# Shaping a nanobody against SUMO

The starting design is a nanobody that sits where a strand meets a helix on the small ubiquitin-related modifier, SUMO. All structures and binding effects here are computed rather than measured, and may be mistaken.

Target: MGDEKKSNETEHINLKVLGQDNAVVQFKIKKHTPLRKLMGAYCERAGLSMQVVRFRFDGTPINETDTPTSLGMEEGDTIEVYQQQTGGYC

Starting design: QVQLVESGGGLVQAGGSLRLACIASGRTSSITLTAWFRQAPGKEREFVAAILSYDGETYYGESVKGRFTISRDNAKNTVYLQMNRLKPEDTAVYFCAADERNLVLSDDEGDYDFWGQGTQVTVSS

Predicted structure:
């Protein structure tokens, strides 16, 4: 429950997505929209497959059906992206 | 950097059809939302239709719902506006607009960072 008095778009939220390279991408999404939409948009922009990345909020894995509301997200919150890597050194 | 170019405008009789195209170039994989707006002389710019890149969800202004269809061809980086049953009130300059952050269908022109030059549509009685 964010800043009710300052927003005419109380059903929308801006979220940051932080990659492991410290690059930040910002998205605007409805509070009740499944976060798979944001995760898909990030992957398309970054040239990544959803199968090789993981998304977390406050250290907790984000499921495809989670919403900003279901996770208690607030304006400007950050989602962290981790790429799965299979170890192997020559 | 995204550039948008509209095409397909022209003169058409009432009841006729036109198909507008919005061709994107540059960093097109970052586009999340594309929309059409229109502006008649002396009037404020009016929302027409929008489409989300990720899942193809669409939204239409009330004055065009049921007559216009927005669609997208990812292979060509092109968004189309099919306009059927055109009325004289549809006469306007039609603008393509796009955004790189918005995952919400939006009818607010302030939510769009990139704009085309516009294409004139004239519907005669």
């Amino acid at each position: 429950m964010g800043d009710e008095k300052k927003s005419n778009e109380t059903e929308h939220i801006n979220l940051k997505v932080l990659g492991q390279d410290n690059a930040v991408v910002q998205f605007k999404i409805k509070k009740h929209t499944p976060l798979r939409k944001l995760m898909g948009a990030y992957c398309e922009r970054a040239g990544l497959s959803m199968q090789v990345v993981r998304f977390r909020f406050d250290g907790t894995p984000i499921n495809e059906t989670d919403t900003p509301t279901s996770l208690g997200m607030e304006e400007g919150d950050t989602i962290e992206v981790y790429q799965q890597q299979t170890g192997g050194y020559c | 950097q995204v550039q948008l170019v509209e095409s397909g405008g022209g003169l058409v009789q009432a009841g006729g059809s036109l198909r507008l195209a919005c061709i994107a170039s540059g960093r097109t994989s970052s586009i999340t939302l594309t929309a059409w707006f229109r502006q008649a002389p002396g009037k404020e710019r009016e929302f027409v239709a929008a489409i989300l890149s990720y899942d193809g969800e669409t939204y239409y202004g009330e004055s065009v719902k049921g007559r216009f269809t927005i669609s997208r061809d990812n292979a060509k980086n092109t968004v189309y506006l099919q306009m059927n049953r055109l009325k004289p009130e549809d006469t306007a300059v039609y603008f393509c607009a796009a955004d790189e952050r918005n995952l919400v269908l939006s009818d607010d022109e302030g939510d769009y960072d990139f704009w085309g030059q516009g294409t004139q549509v004239t519907v005669s009685s």

Numbering is sequential along each chain, not by an antibody scheme. Residues belong to the binder unless marked as the target's.

In CDR3, R101 and L103 form backbone hydrogen bonds with target K28, while the L103 side chain lies among target F27, L38 and A41. In CDR2, D55 and E57 pair with target K37. CDR1 approaches target R45. This design is the current lead until a step improves on it.

## The three binding loops

The first step combines E57S, R101F, N102T and D113K. E57 pairs with target K37, R101 meets target Q26 and K28, N102 grazes that same K28, and D113 has no steady partner. Introduce these mutations and what you get is a steep decline in predicted binding. No reliable pose emerges, and no single mutation can be blamed.

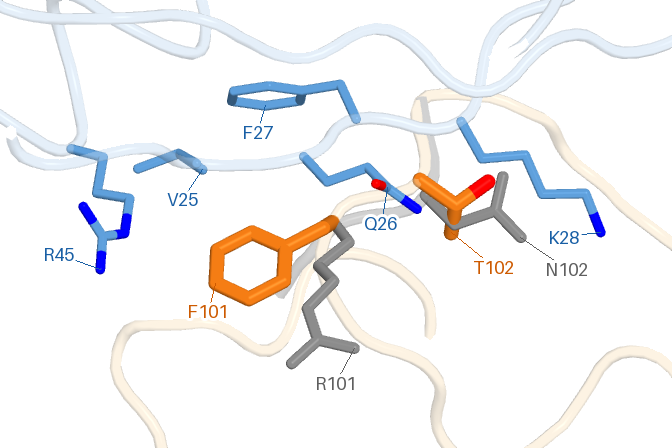
R101F and N102T near target Q26, F27 and K28, with old side chains gray, new ones orange and target residues blue. These views use one predicted model apiece and draw its polar contacts as dashes; the description keeps to bonds found in a majority of the models.

Next come R27K and S30G, where R27 holds a like charge near target R45 and S30 rests against it. Introducing the pair leaves predicted affinity about unchanged, so the current lead stays. K27 has no steady contact, G30 only brushes target R45, and E57 loses its salt bridge. Gains and losses may cancel.

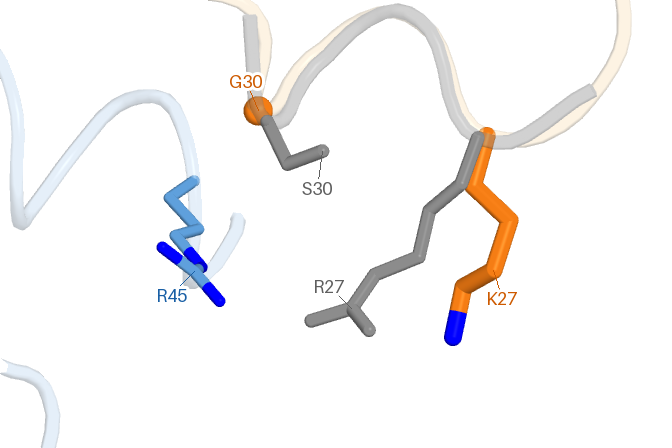
S30G and R27K beside target R45.

Four mutations are now made together: R27F, S29E, L52Y and L103F. R27 and S29 lie near target R45, L52 grazes target K37, and L103 sits between strand and helix. The outcome for predicted binding is a large decline. The pose becomes uncertain; phenylalanine may fit poorly at 103, but this step does not isolate it.

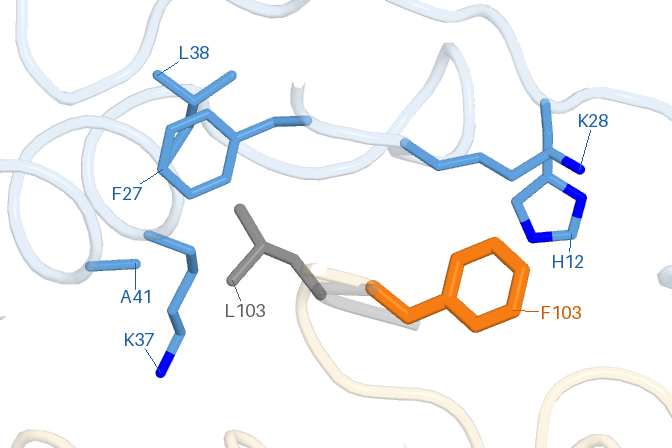
L103F among target F27, L38 and A41.

E57A removes a carboxylate that pairs with target K37. Carrying it, the binder is predicted to be far weaker than the current lead. A57 finds no steady partner, and R101 moves near the like charge of target R45. The lost salt bridge is a likely cost, which new hydrogen bonds from S30 and R101 apparently cannot offset.

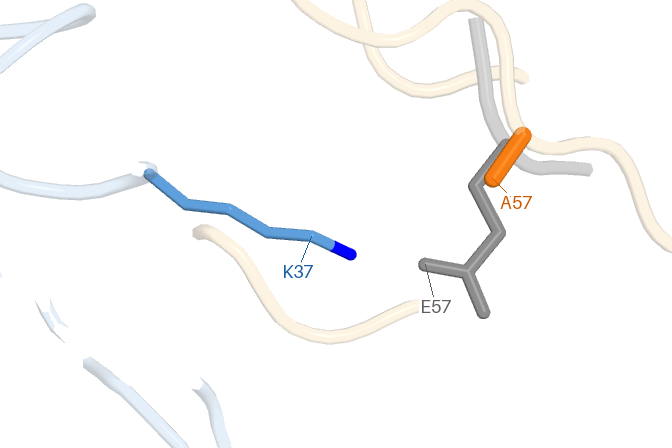
E57A beside target K37.

S30F puts an aromatic ring where serine rests against target R45. The variant shows better predicted binding and becomes the current lead. F30 touches the same arginine, plausibly covering more of its long side chain.

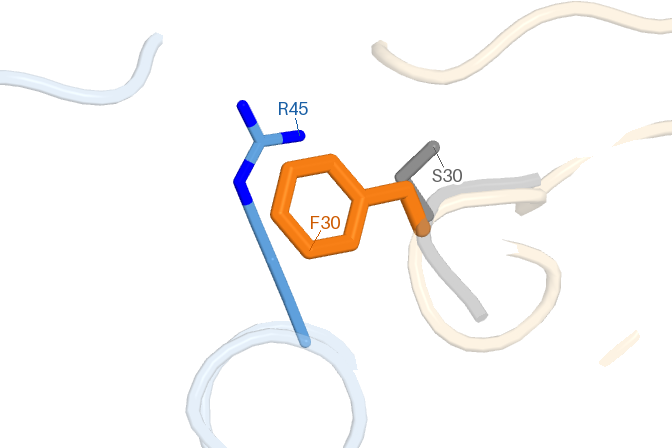
S30F beside target R45.

## The strand–helix groove and its rim

The next step joins T32A, D55E, N102K and L103F. T32 touches target F27, D55 pairs with target K37, N102 leans on target K28, and L103 occupies the groove. Introduce them and predicted binding falls sharply. The binder cannot be placed reliably. L103F is again a suspect, though again in company.

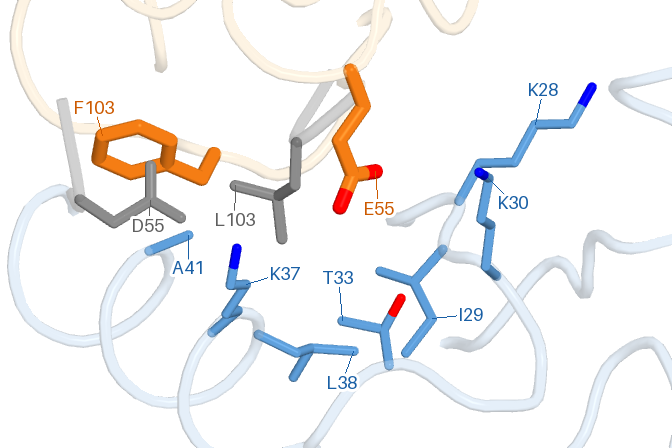
L103F and D55E near target K37, L38 and A41.

Y54F and V104D follow. Y54 lies along target R36, K37 and G40, and V104 against target H12, I29 and K30. Introducing both increases predicted affinity, and they are carried forward. F54 stays against target K37, while D104 hydrogen-bonds to target T33 and the backbone of target K30. Aspartate seems suited to this polar, lysine-rich rim, although the credit cannot be divided between the mutations.

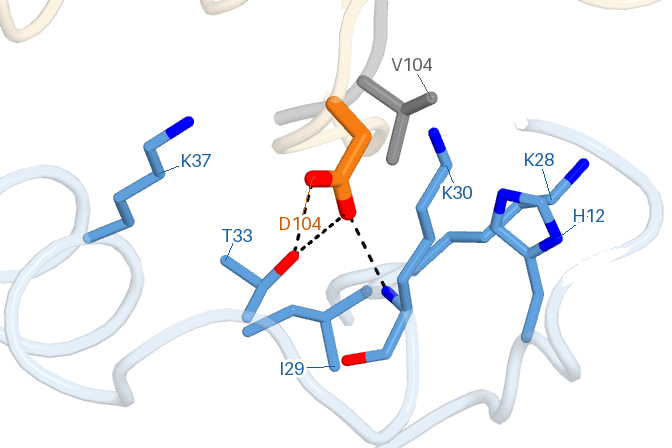
V104D near target H12, K30 and T33.

Another set of changes is made: F30S, F54Y, N102T and D104V. F30 touches target R45, F54 target K37, N102 target K28, and D104 target K30 and T33. The predicted outcome is a large decline. The pose shifts: S30 moves to target E44, V104 lacks the aspartate's hydrogen bonds, and E57 trades target K37 for target K30. This is the starting sequence plus N102T, so undoing the earlier gains probably explains much of the loss.

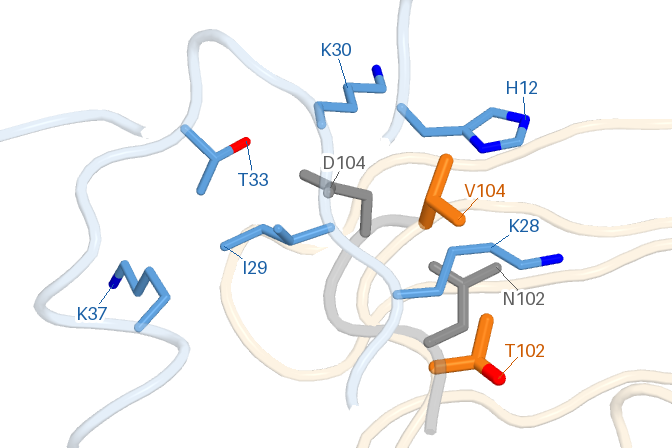
D104V and N102T near target K28, K30 and T33.

## The helix face and neighboring contacts

Now take F30I, E100Q, N102T and D113E. F30 rests on target R45, E100 has a backbone hydrogen bond with that arginine, N102 touches target K28, and D113 has no steady partner. Carrying these, the binder is expected to be stronger than the current lead, and replaces it. I30 keeps the contact with target R45 and Q100 hydrogen-bonds to it, though R27 again sits near its charge. T102 only grazes target K28, and E113 stays free. A better fit around the arginine is plausible, but no mutation is isolated.

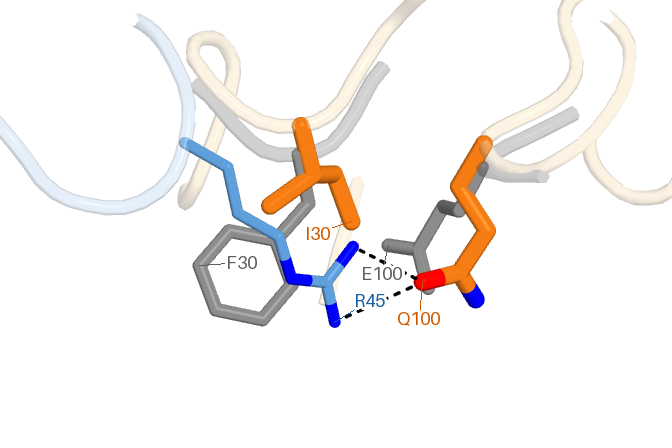
E100Q and F30I beside target R45.

E57M and L103Y alter the partner of target K37 and the leucine lying against target F27, I29 and L38. This variant shows much poorer predicted binding. With no dependable pose, lost charge pairing and a crowded groove are both possible causes.

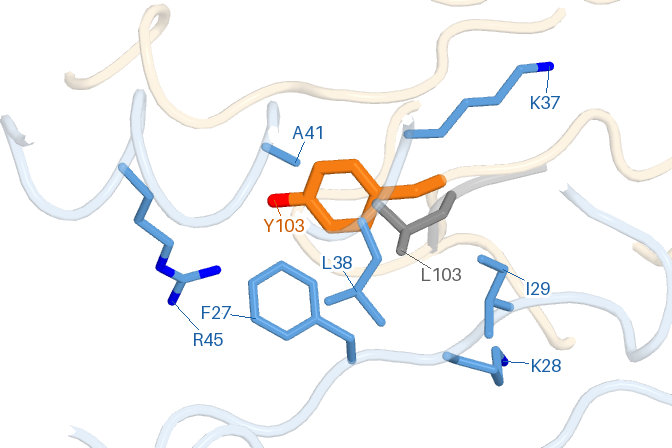
L103Y among target F27, I29 and L38.

E57Q swaps the acid paired with target K37 for an amide of similar size. Introduce it and you get a decline in predicted binding. Q57 only brushes the lysine. Together with E57A, this suggests that the charge matters, while a long polar side chain may preserve a little of the interaction.

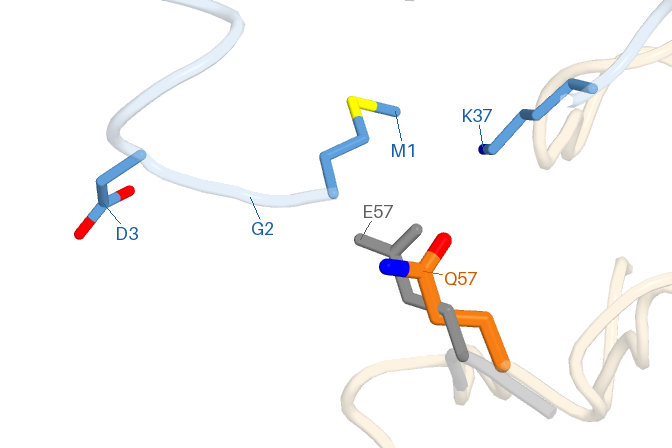
E57Q near target K37 and the target's N-terminal M1, G2 and D3.

T32V, D55F, R101S and D107N come together. T32 grazes target F27 and A41, D55 grazes target K37, R101 hydrogen-bonds to target N14 and K28, and D107 has no steady contact. Introducing them greatly decreases predicted affinity. S101 keeps the backbone bond but loses target N14. F55 settles against target R36 and K37, while F54 moves to target A41 and E44. Either the lost bond or this rearrangement could be responsible.

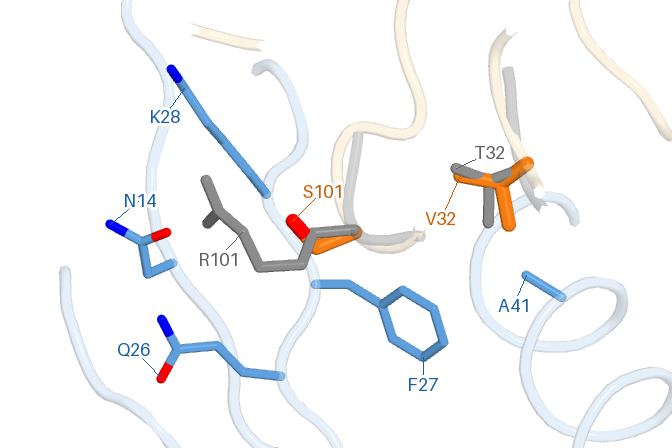
R101S and T32V near target N14, F27, K28 and A41.

## CDR3 along the groove

A single change is made, L103R, at the leucine lodged against target F27, I29 and L38. The outcome for modelled binding is a severe decline. No trustworthy pose remains, probably because burying a long, charged side chain in a hydrophobic groove flanked by lysines is costly.

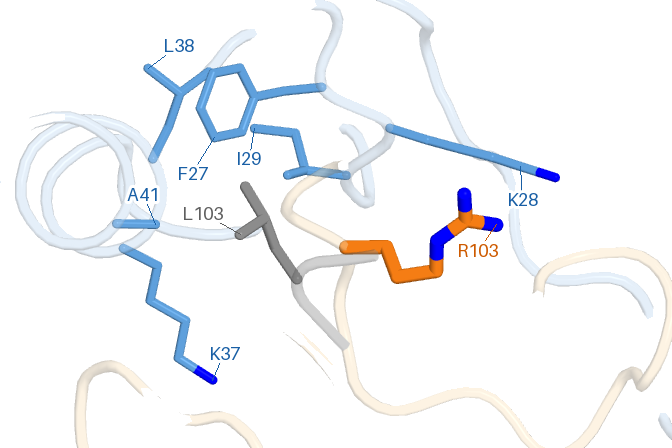
L103R among target F27, I29 and L38.

Y59R and D104R replace a tyrosine with no steady contact and the aspartate bonded to target K30 and T33. Carrying both, the binder is predicted to be much weaker than the current lead. Its placement is unresolved. Added positive charge plausibly opposes this basic surface, and arginine cannot accept hydrogen bonds as aspartate does.

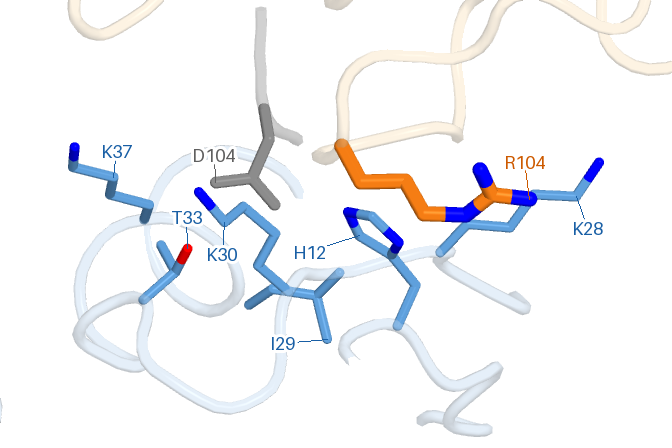
D104R near target K30, T33 and K37.

L103E and D111E change the groove leucine and the aspartate paired with target K28. The variant shows far poorer computed binding. It has no reliable pose. Burying a carboxylate among nonpolar residues is the likelier cause, though D111E may contribute.

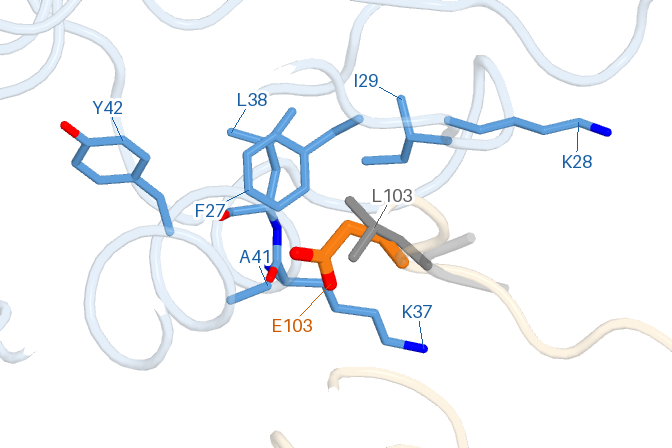
L103E among target F27, I29, L38 and Y42.

L103M keeps a hydrophobic side chain where leucine meets target F27, I29 and L38. Introduce it and what you get is a large drop in predicted binding. M103 retains those contacts and the backbone bond, and also lies against target K28 and A41, so the contacts do not explain the result. Leucine's branched, less flexible shape may simply fit better.

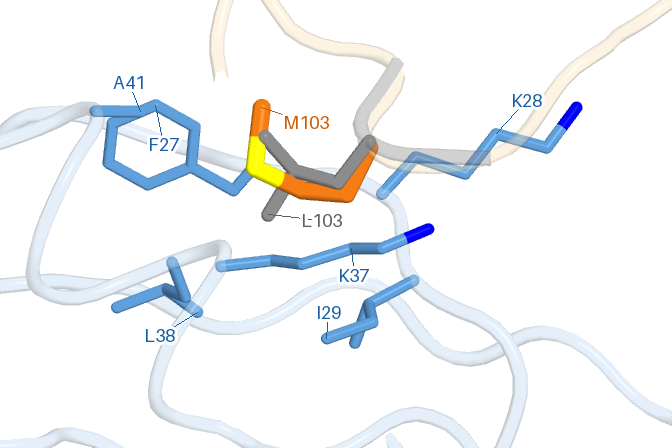
L103M among target F27, K28, I29, L38 and A41.

## The whole interface

The best design comes from the step combining F30I, E100Q, N102T and D113E. It differs from the start by S30I, Y54F, E100Q, N102T, V104D and D113E, and is predicted to bind far better, with a confidently modelled interface.

Final design: QVQLVESGGGLVQAGGSLRLACIASGRTSIITLTAWFRQAPGKEREFVAAILSFDGETYYGESVKGRFTISRDNAKNTVYLQMNRLKPEDTAVYFCAADQRTLDLSDDEGDYEFWGQGTQVTVSS

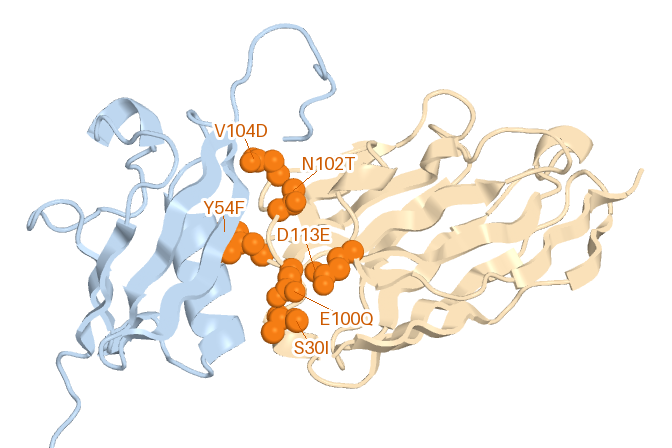
The final complex, with the target pale blue, the binder pale orange and side chains that differ from the start as orange spheres.

The predictions favor a hydrophobic anchor with acidic partners for the surrounding lysines. The anchor is leucine at 103, against target F27, I29 and L38, supported by backbone bonds from 101 and 103 to target K28. Glutamate at 57, facing target K37, is the best-supported charge pair. Aspartates at 104 and 111 and the bond from R101 to target N14 also feature, though they were changed only in combinations.

Along the helix, the favored design places a hydrophobic residue at 30 and a hydrogen-bonding glutamine at 100 against target R45, with phenylalanine at 54 over target R36, K37 and G40. The predictions argue against neutralizing 57, adding arginines at 59 and 104 together, or replacing L103, even with methionine.